# Tuning a minibinder against an organic hydroperoxide resistance protein

The binder covers an exposed strand edge and the neighbouring helices of organic hydroperoxide resistance protein from Aeromicrobium phragmitis. It has 63 residues, forming three strands and a helix. All structures and binding effects here come from computation, not experiment.

Target: MPTGLGRASIVGTSHDERFPVPEKIVYTASVTSTGDGRNGHVRSADGLIDTDVRAPQEMGGEGGATNPEQLFAAGYAACFHSALKATSKQHGVEIVDSAVTADVGIGPKEGGGFELAVTLNVELGGGISQEDGQRAVEAAHEVCP

Starting binder: GLLFEEEFESPDGIPIRIRMYRDPNDPDRLIIIIDLRPPSPESFMRHFLRILSFYFKILLKNQ

Predicted structure:
């Protein structure tokens, strides 16, 4: 059951609602997309994201601005990087010099729809051993089953 | 050359391949290439949300 169509339609609690508000929300990111979506603008409530969105020239768009794929890649890279460092520490591997690049490729699929090809390039410096690198990467994937 | 290679499938059904190299231009660095081939955008979104959820959990408890 949809509760509303716009921000103004968010309402208070209902006695038998199937969609209760969690008791302890510690952070909510709020971002508004306006215009035509992939040809438009996105702005966060706190102003930290405030940018035009355009389809890339490779997809026949105007280019010159970010796009949903780039925004996903940024979030994915940052989250994976943080998870990698946290799980590595939990497994006795300290990562002190690292970078994560996420390539998110999208192409048409035979028969309709589209397919994704994602590559993470993880660079670990500081003289890290092969063994520690393996433990770090395996730990990052293990905690996300 | 290639130091390590592993292929497996994530719980979301995503084929994953991990390859590890010692950086030929910087012996202090490892380069790790992780390929993911999600069968659908939905499977990738579940994978991403799972990672995001895990990181948020860690942030609240261990930082």
């Amino acid at each position: 059951m949809p509760t509303g169509l716009g921000r103004a339609s968010i309402v208070g609690t209902s006695h038998d609602e199937r969609f209760p508000v969690p008791e302890k929300i510690v952070y909510t990111a709020s971002v508004t997309s306006t215009g035509d979506g992939r040809n438009g603008h996105v702005r966060s409530a706190d102003g930290l994201i405030d940018t035009d969105v355009r389809a890339p020239q490779e997809m026949g768009g105007e280019g010159g601005a970010t796009n949903p794929e780039q925004l996903f890649a940024a979030g994915y890279a940052a989250c994976f990087h943080s998870a990698l460092k946290a799980t590595s520490k939990q497994h006795g591997v300290e990562i002190v010099d690292s970078a994560v690049t996420a390539d998110v490729g999208i192409g048409p699929k035979e028969g309709g729809g589209f397919e994704l090809a994602v590559t993470l390039n993880v660079e670990l410096g500081g003289g890290i051993s092969q063994e520690d690198g393996q433990r770090a990467v395996e730990a990052a994937h293990e905690v996300c089953p | 050359g290639l130091l390590f290679e592993e292929e497996f499938e994530s719980p979301d059904g995503i084929p994953i391949r991990i390859r590890m190299y010692r950086d030929p231009n910087d012996p202090d660095r490892l380069i790790i290439i992780i390929d993911l081939r999600p069968p659908s955008p939905e499977s990738f979104m579940r994978h991403f949300l799972r990672i995001l959820s895990f990181y948020f959990k860690i942030l609240l408890k261990n930082q």

Each mutant is built on and compared with the template, the best design so far. Residues are the binder's unless marked as the target's.

## Leu3 to Val, Glu6 to Ser, Asp35 to Lys

Q: Rate these mutations: predicted to help, hurt, or be neutral?

A: About neutral, so the template stays. Ser6 removes a negative charge near target Glu138, but Val3 loses a backbone hydrogen bond to target Gln130, and Lys35 trades a hydrogen bond with target Thr119 for packing. Gains and losses may cancel.

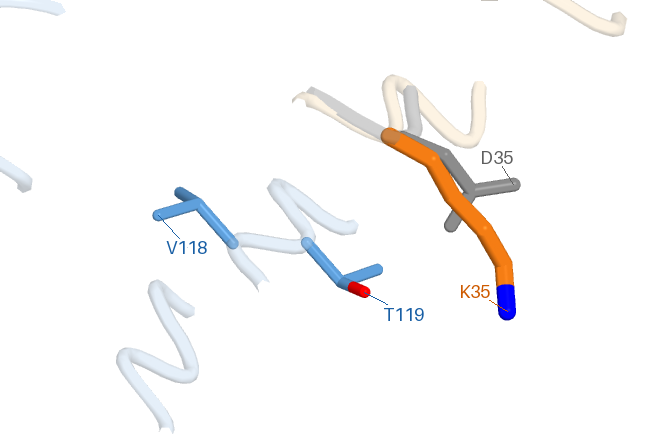
Asp35 to Lys near target Val118 and Thr119, with the old side chain gray, the new orange and the target blue. Dashes in these pictures mark polar contacts in a single prediction; the description keeps to bonds found in a majority of the models.

## Glu6 to Ile

Q: Is this likely to make the binder stickier?

A: Yes, likely stickier, and it becomes the template. On the first strand, Ile6 only grazes target His141, but repulsion from target Glu138 disappears, and Phe4 and Met20 now reach target Val137. Charge relief may contribute, although Ser6 offered that too, without net gain alongside its companions.

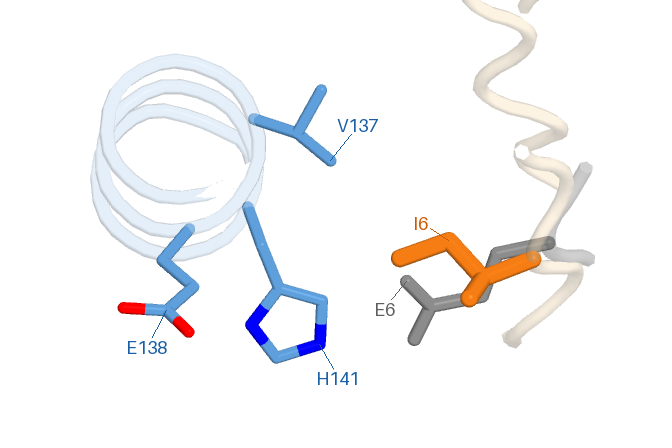
Glu6 to Ile beside target Val137, Glu138 and His141.

## Ile16 to Tyr

Q: Does this compromise predicted recognition of the target?

A: No, recognition is essentially unaffected, and the template stands. The larger second-strand side chain rests against target Cys144, which Ile16 hardly reaches, while Pro11 loses target Pro145, perhaps an even trade.

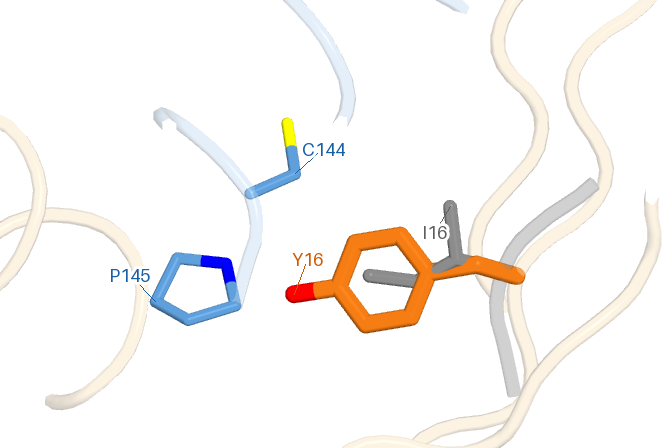
Ile16 to Tyr near target Cys144 and Pro145.

## Met20 to Leu, Arg37 to Leu, Phe48 to Tyr

Q: Do these mutations hurt predicted binding?

A: Yes, severely, and they are dropped. No reliable complex emerges, so new contacts are unknown. In the template, Met20 covers target Gly133 and Val137, Arg37 hydrogen-bonds to target Val118's backbone, and Phe48 meets target Phe72, Gly75 and Tyr76. Any of these could matter.

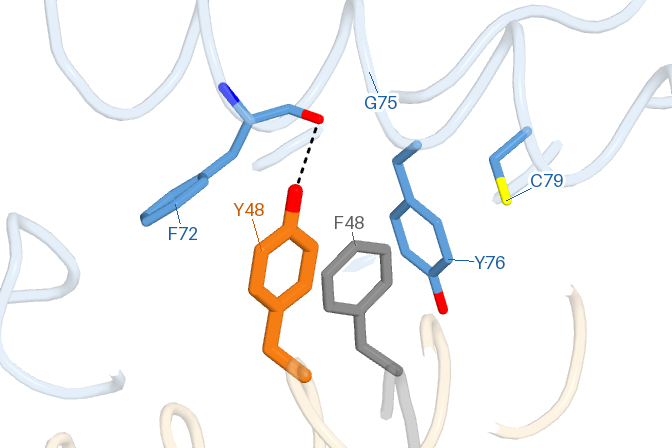
Phe48 to Tyr with target Phe72, Gly75, Tyr76 and Cys79.

## Phe4 to Tyr, Asp35 to Glu, Ile51 to Leu

Q: Weaker or stronger: predicted binding with these mutations?

A: Stronger, and all three enter the template. In the helix, Leu51 keeps target Cys79 and Phe80 while exchanging target Val143 for Tyr76. Tyr4 retains its partners, Glu35 gives up the hydrogen bond to target Thr119, and Ile6 settles onto target Val137 and His141. Better nonpolar fit is plausible, but no mutation is isolated.

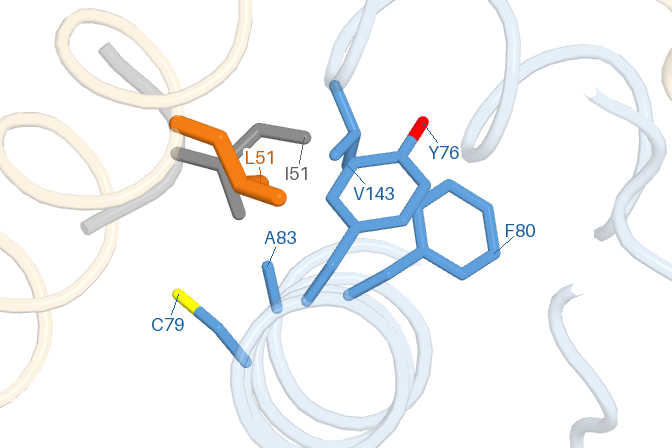
Ile51 to Leu among target Tyr76, Cys79, Phe80, Ala83 and Val143.

## Met20 to Ile

Q: Rate this mutation: predicted to help, hurt, or be neutral?

A: It hurts, so Met20 stays. Methionine reaches from the second strand across target Gly133, Gln134 and Val137; isoleucine keeps only Gln134. Tyr4 and Ile6 also lose target Val137. A flexible, unbranched chain probably fits this helix face better.

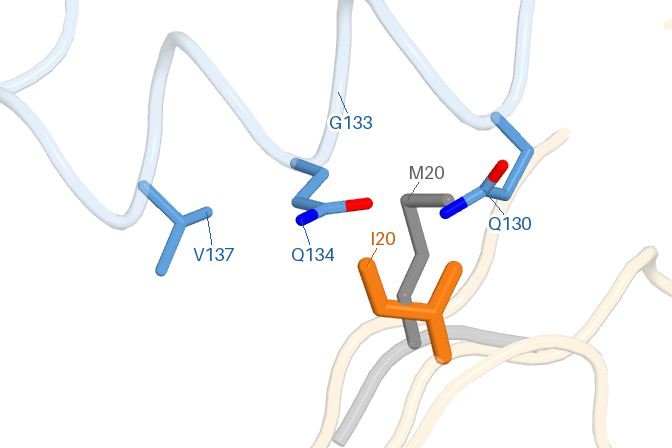
Met20 to Ile facing target Gln130, Gly133, Gln134 and Val137.

## Pro11 to Asp, Met20 to Phe, Glu35 to Phe

Q: Are these likely to make the binder stickier?

A: No, likely less sticky, and none is kept. Asp11 largely leaves target Pro145, while Phe35 gains target Thr119. Phe20 meets target Gln130 and Gln134 but, like Ile20, misses Gly133 and Val137. That repetition implicates position 20 without clearing the others.

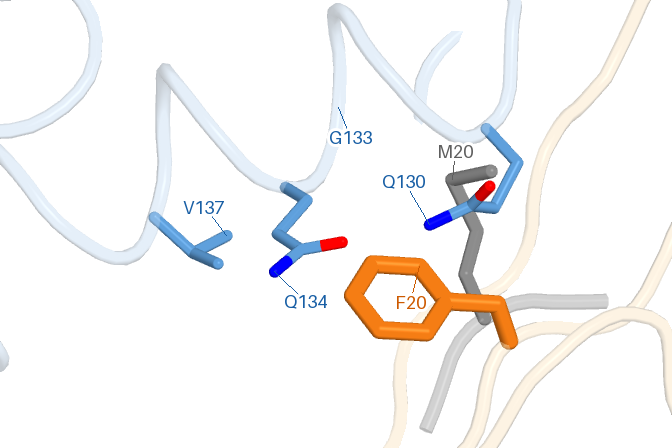
Met20 to Phe facing target Gln130, Gly133, Gln134 and Val137.

## Ile31 to Ala, Ile34 to Tyr, Phe48 to Ser

Q: Do these compromise predicted recognition?

A: Yes, greatly, so the template is retained. Position 31 remains peripheral. Tyr34 keeps its backbone pairing and adds target Val122, but brings a bulky, polar-tipped ring beside target Phe80 and Leu120. Ser48 loses target Gly75 and Tyr76. Crowding at one site and lost packing at another may both contribute.

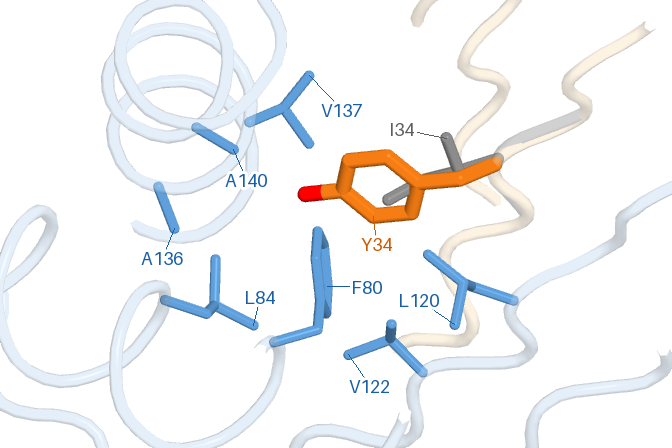
Ile34 to Tyr with nearby target residues including Phe80, Leu120 and Val122.

## Ile6 to Arg, Phe54 to Gln, Lys61 to Gly

Q: Do these hurt predicted binding?

A: No, binding is essentially unchanged, as is the template. Arg6 keeps target His141 but loses Val137. Gln54 gives up target Ala83 and hydrogen-bonds to target Glu142's backbone, possibly compensating. Gly61 loses only a glancing contact with target Gln90.

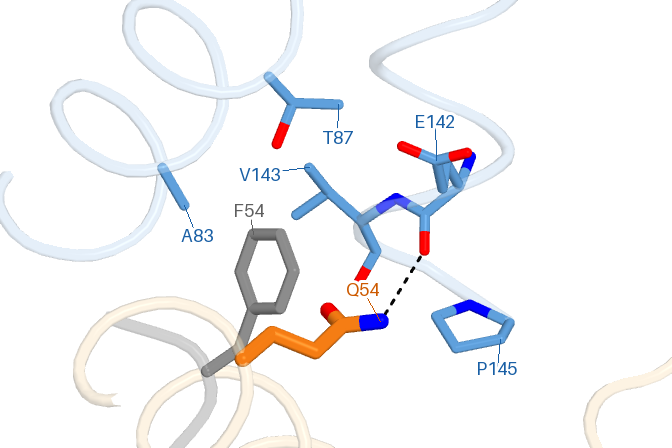
Phe54 to Gln near target Ala83, Thr87, Glu142, Val143 and Pro145.

## Ile32 to His, Ile34 to Phe, Phe54 to Val

Q: Weaker or stronger: predicted binding with these mutations?

A: Much weaker, and the mutant is discarded. The complex is too uncertain to read. Both isoleucines pair with the target strand and tuck against nonpolar side chains, so rings might disrupt that fit. Shrinking Phe54, which touches target Ala83 and Val143, could also contribute.

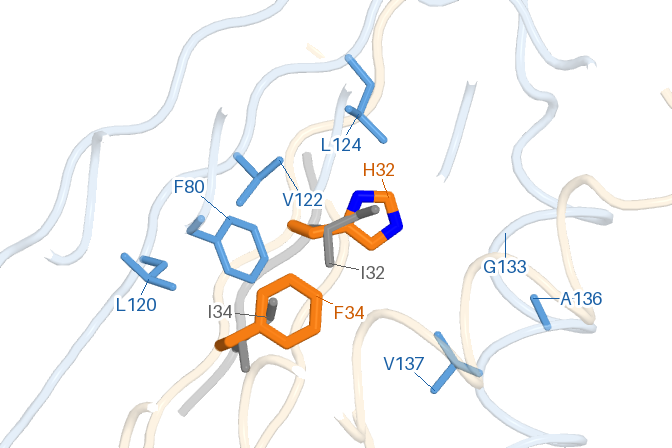
Ile32 to His and Ile34 to Phe near target residues including Phe80, Leu120, Val122 and Val137.

## Ile34 to Leu

Q: Rate this mutation: predicted to help, hurt, or be neutral?

A: Roughly neutral, so Ile34 remains. Leucine preserves the packing against target Phe80 and Leu120 and the backbone bond to the latter. At this size, branching seems unimportant.

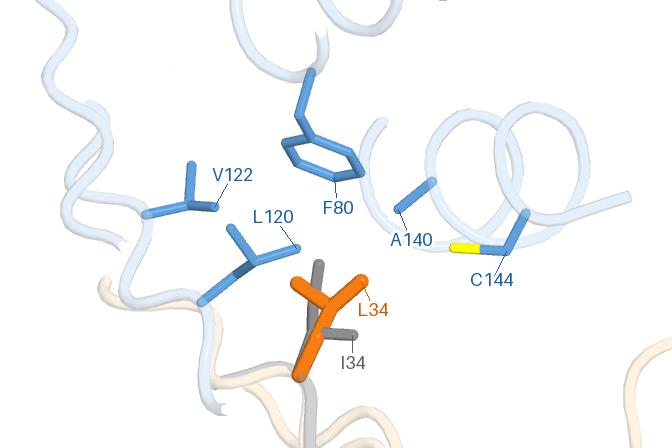
Ile34 to Leu among target Phe80, Leu120, Val122, Ala140 and Cys144.

## Phe44 to Tyr, Arg50 to Lys, Leu52 to Met

Q: Are these helix mutations likely to make the binder stickier?

A: No, likely far less sticky, and none is adopted. Tyr44 keeps target Phe72, Tyr76, Leu116 and Val118 and adds Val104. Position 50 still lacks a steady partner, Met52 keeps target Cys79, and Pro39 loses its hydrogen bond to target Lys109. These contacts hardly explain the drop, though burying tyrosine's hydroxyl could be costly.

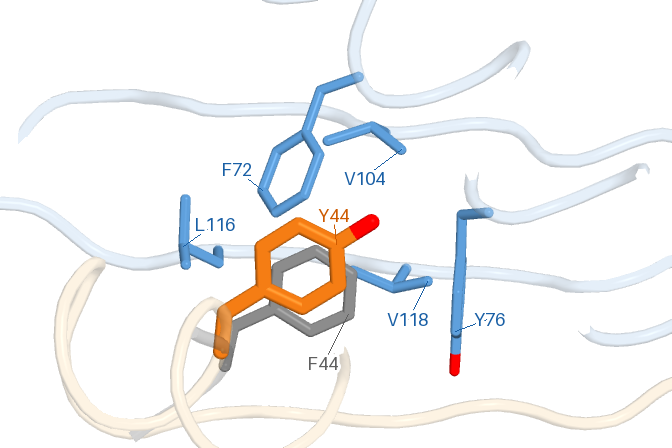
Phe44 to Tyr among target Phe72, Tyr76, Val104, Leu116 and Val118.

## Ser10 to Asp, Phe54 to Leu, Lys61 to Gly

Q: Do these compromise predicted recognition?

A: No, recognition improves, and this becomes the template. Asp10 just brushes target Pro145, Leu54 keeps target Val143 but loses Ala83, and Gly61 has no steady partner. The contacts do not explain the gain.

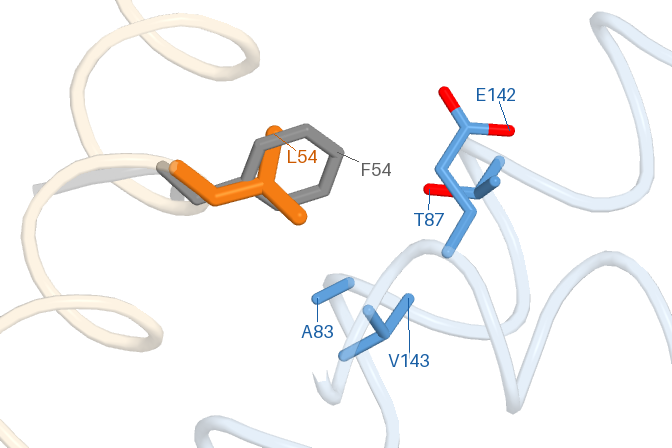
Phe54 to Leu near target Ala83, Thr87, Glu142 and Val143.

## Ile32 to Phe, Phe44 to Ala, Phe48 to Val

Q: Do these hurt predicted binding?

A: Yes, badly, so the template holds. Ala44 loses target Tyr76, Leu116 and Val118, probably leaving a cavity. Val48 keeps its partners and adds target Cys79. Phe32 touches more of the target but may displace neighbours, since Tyr4 and Ile6 lose target Val137.

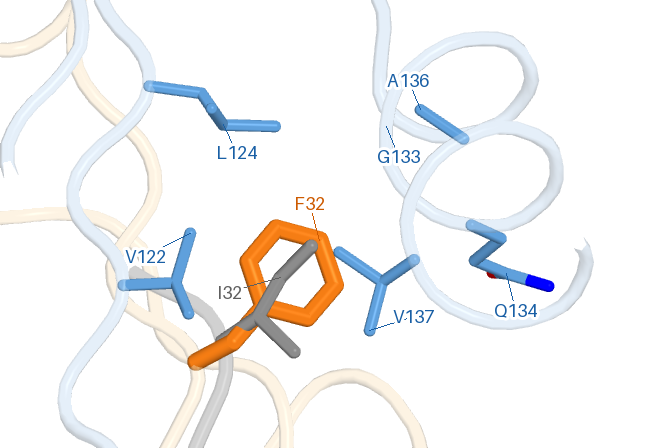
Ile32 to Phe with nearby target residues including Val122, Leu124 and Val137.

## Arg37 to Asn

Q: Weaker or stronger: predicted binding with this mutation?

A: Weaker, so Arg37 stays. Asparagine loses both the packing on target Ala117 and the hydrogen bond to target Val118's backbone. Pro38 and Pro39 lose their bonds to target Leu116 and Lys109, suggesting that arginine's reach anchors this loop.

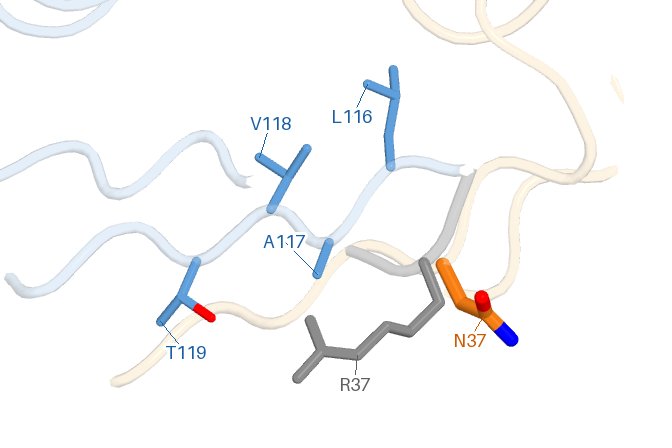
Arg37 to Asn beside target Leu116, Ala117, Val118 and Thr119.

## Asp10 to Leu

Q: Rate this mutation: predicted to help, hurt, or be neutral?

A: It hurts, and Asp10 is kept. Leu10 and Ile16 both gain target Cys144, so lost contact is no explanation. A small polar residue may better suit the end of the first strand.

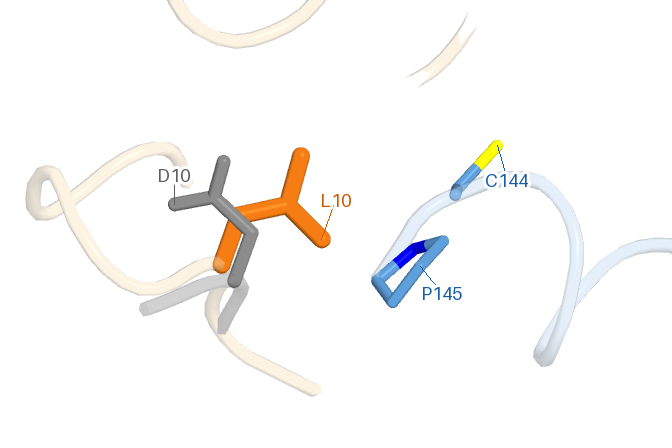
Asp10 to Leu near target Cys144 and Pro145.

## The resulting design

The best design carries Tyr4, Ile6, Asp10, Glu35, Leu51, Leu54 and Gly61. It is predicted to bind far better than the start, with a confidently modelled interface.

Final binder: GLLYEIEFEDPDGIPIRIRMYRDPNDPDRLIIIIELRPPSPESFMRHFLRLLSLYFKILLGNQ

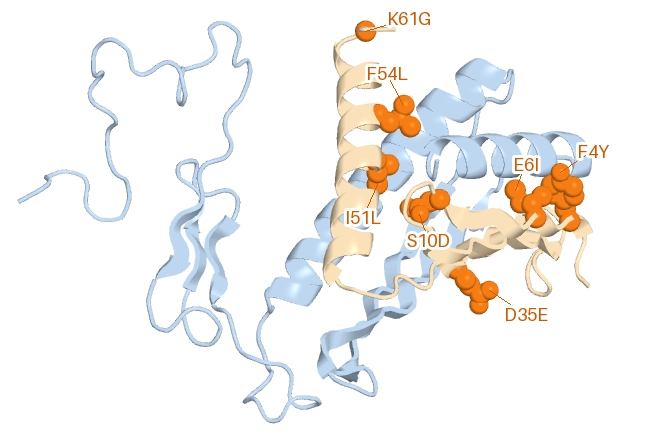
The final complex, with the target pale blue, the binder pale orange and mutated side chains as orange spheres.

## What this target wants

The predictions favor backbone pairing of binder positions 30, 32, 34 and 36 with target Leu124, Val122, Leu120 and Val118. They favor medium aliphatic side chains at 32 and 34, with Arg37 securing the following loop.

Around target Val137, they favor flexible Met20 and nonpolar Ile6, avoiding an acid near target Glu138. In the binder helix, Phe44, Phe48 and Leu51 cover the patch formed by target Phe72, Tyr76 and Phe80, while position 54 appears more tolerant.

Rings at 32 or 34 and replacements of Phe44 or Phe48 look risky, though they appear only in combined mutants. Single mutants argue against Ile20, Asn37 and Leu10, the last showing that extra contact need not improve predicted binding.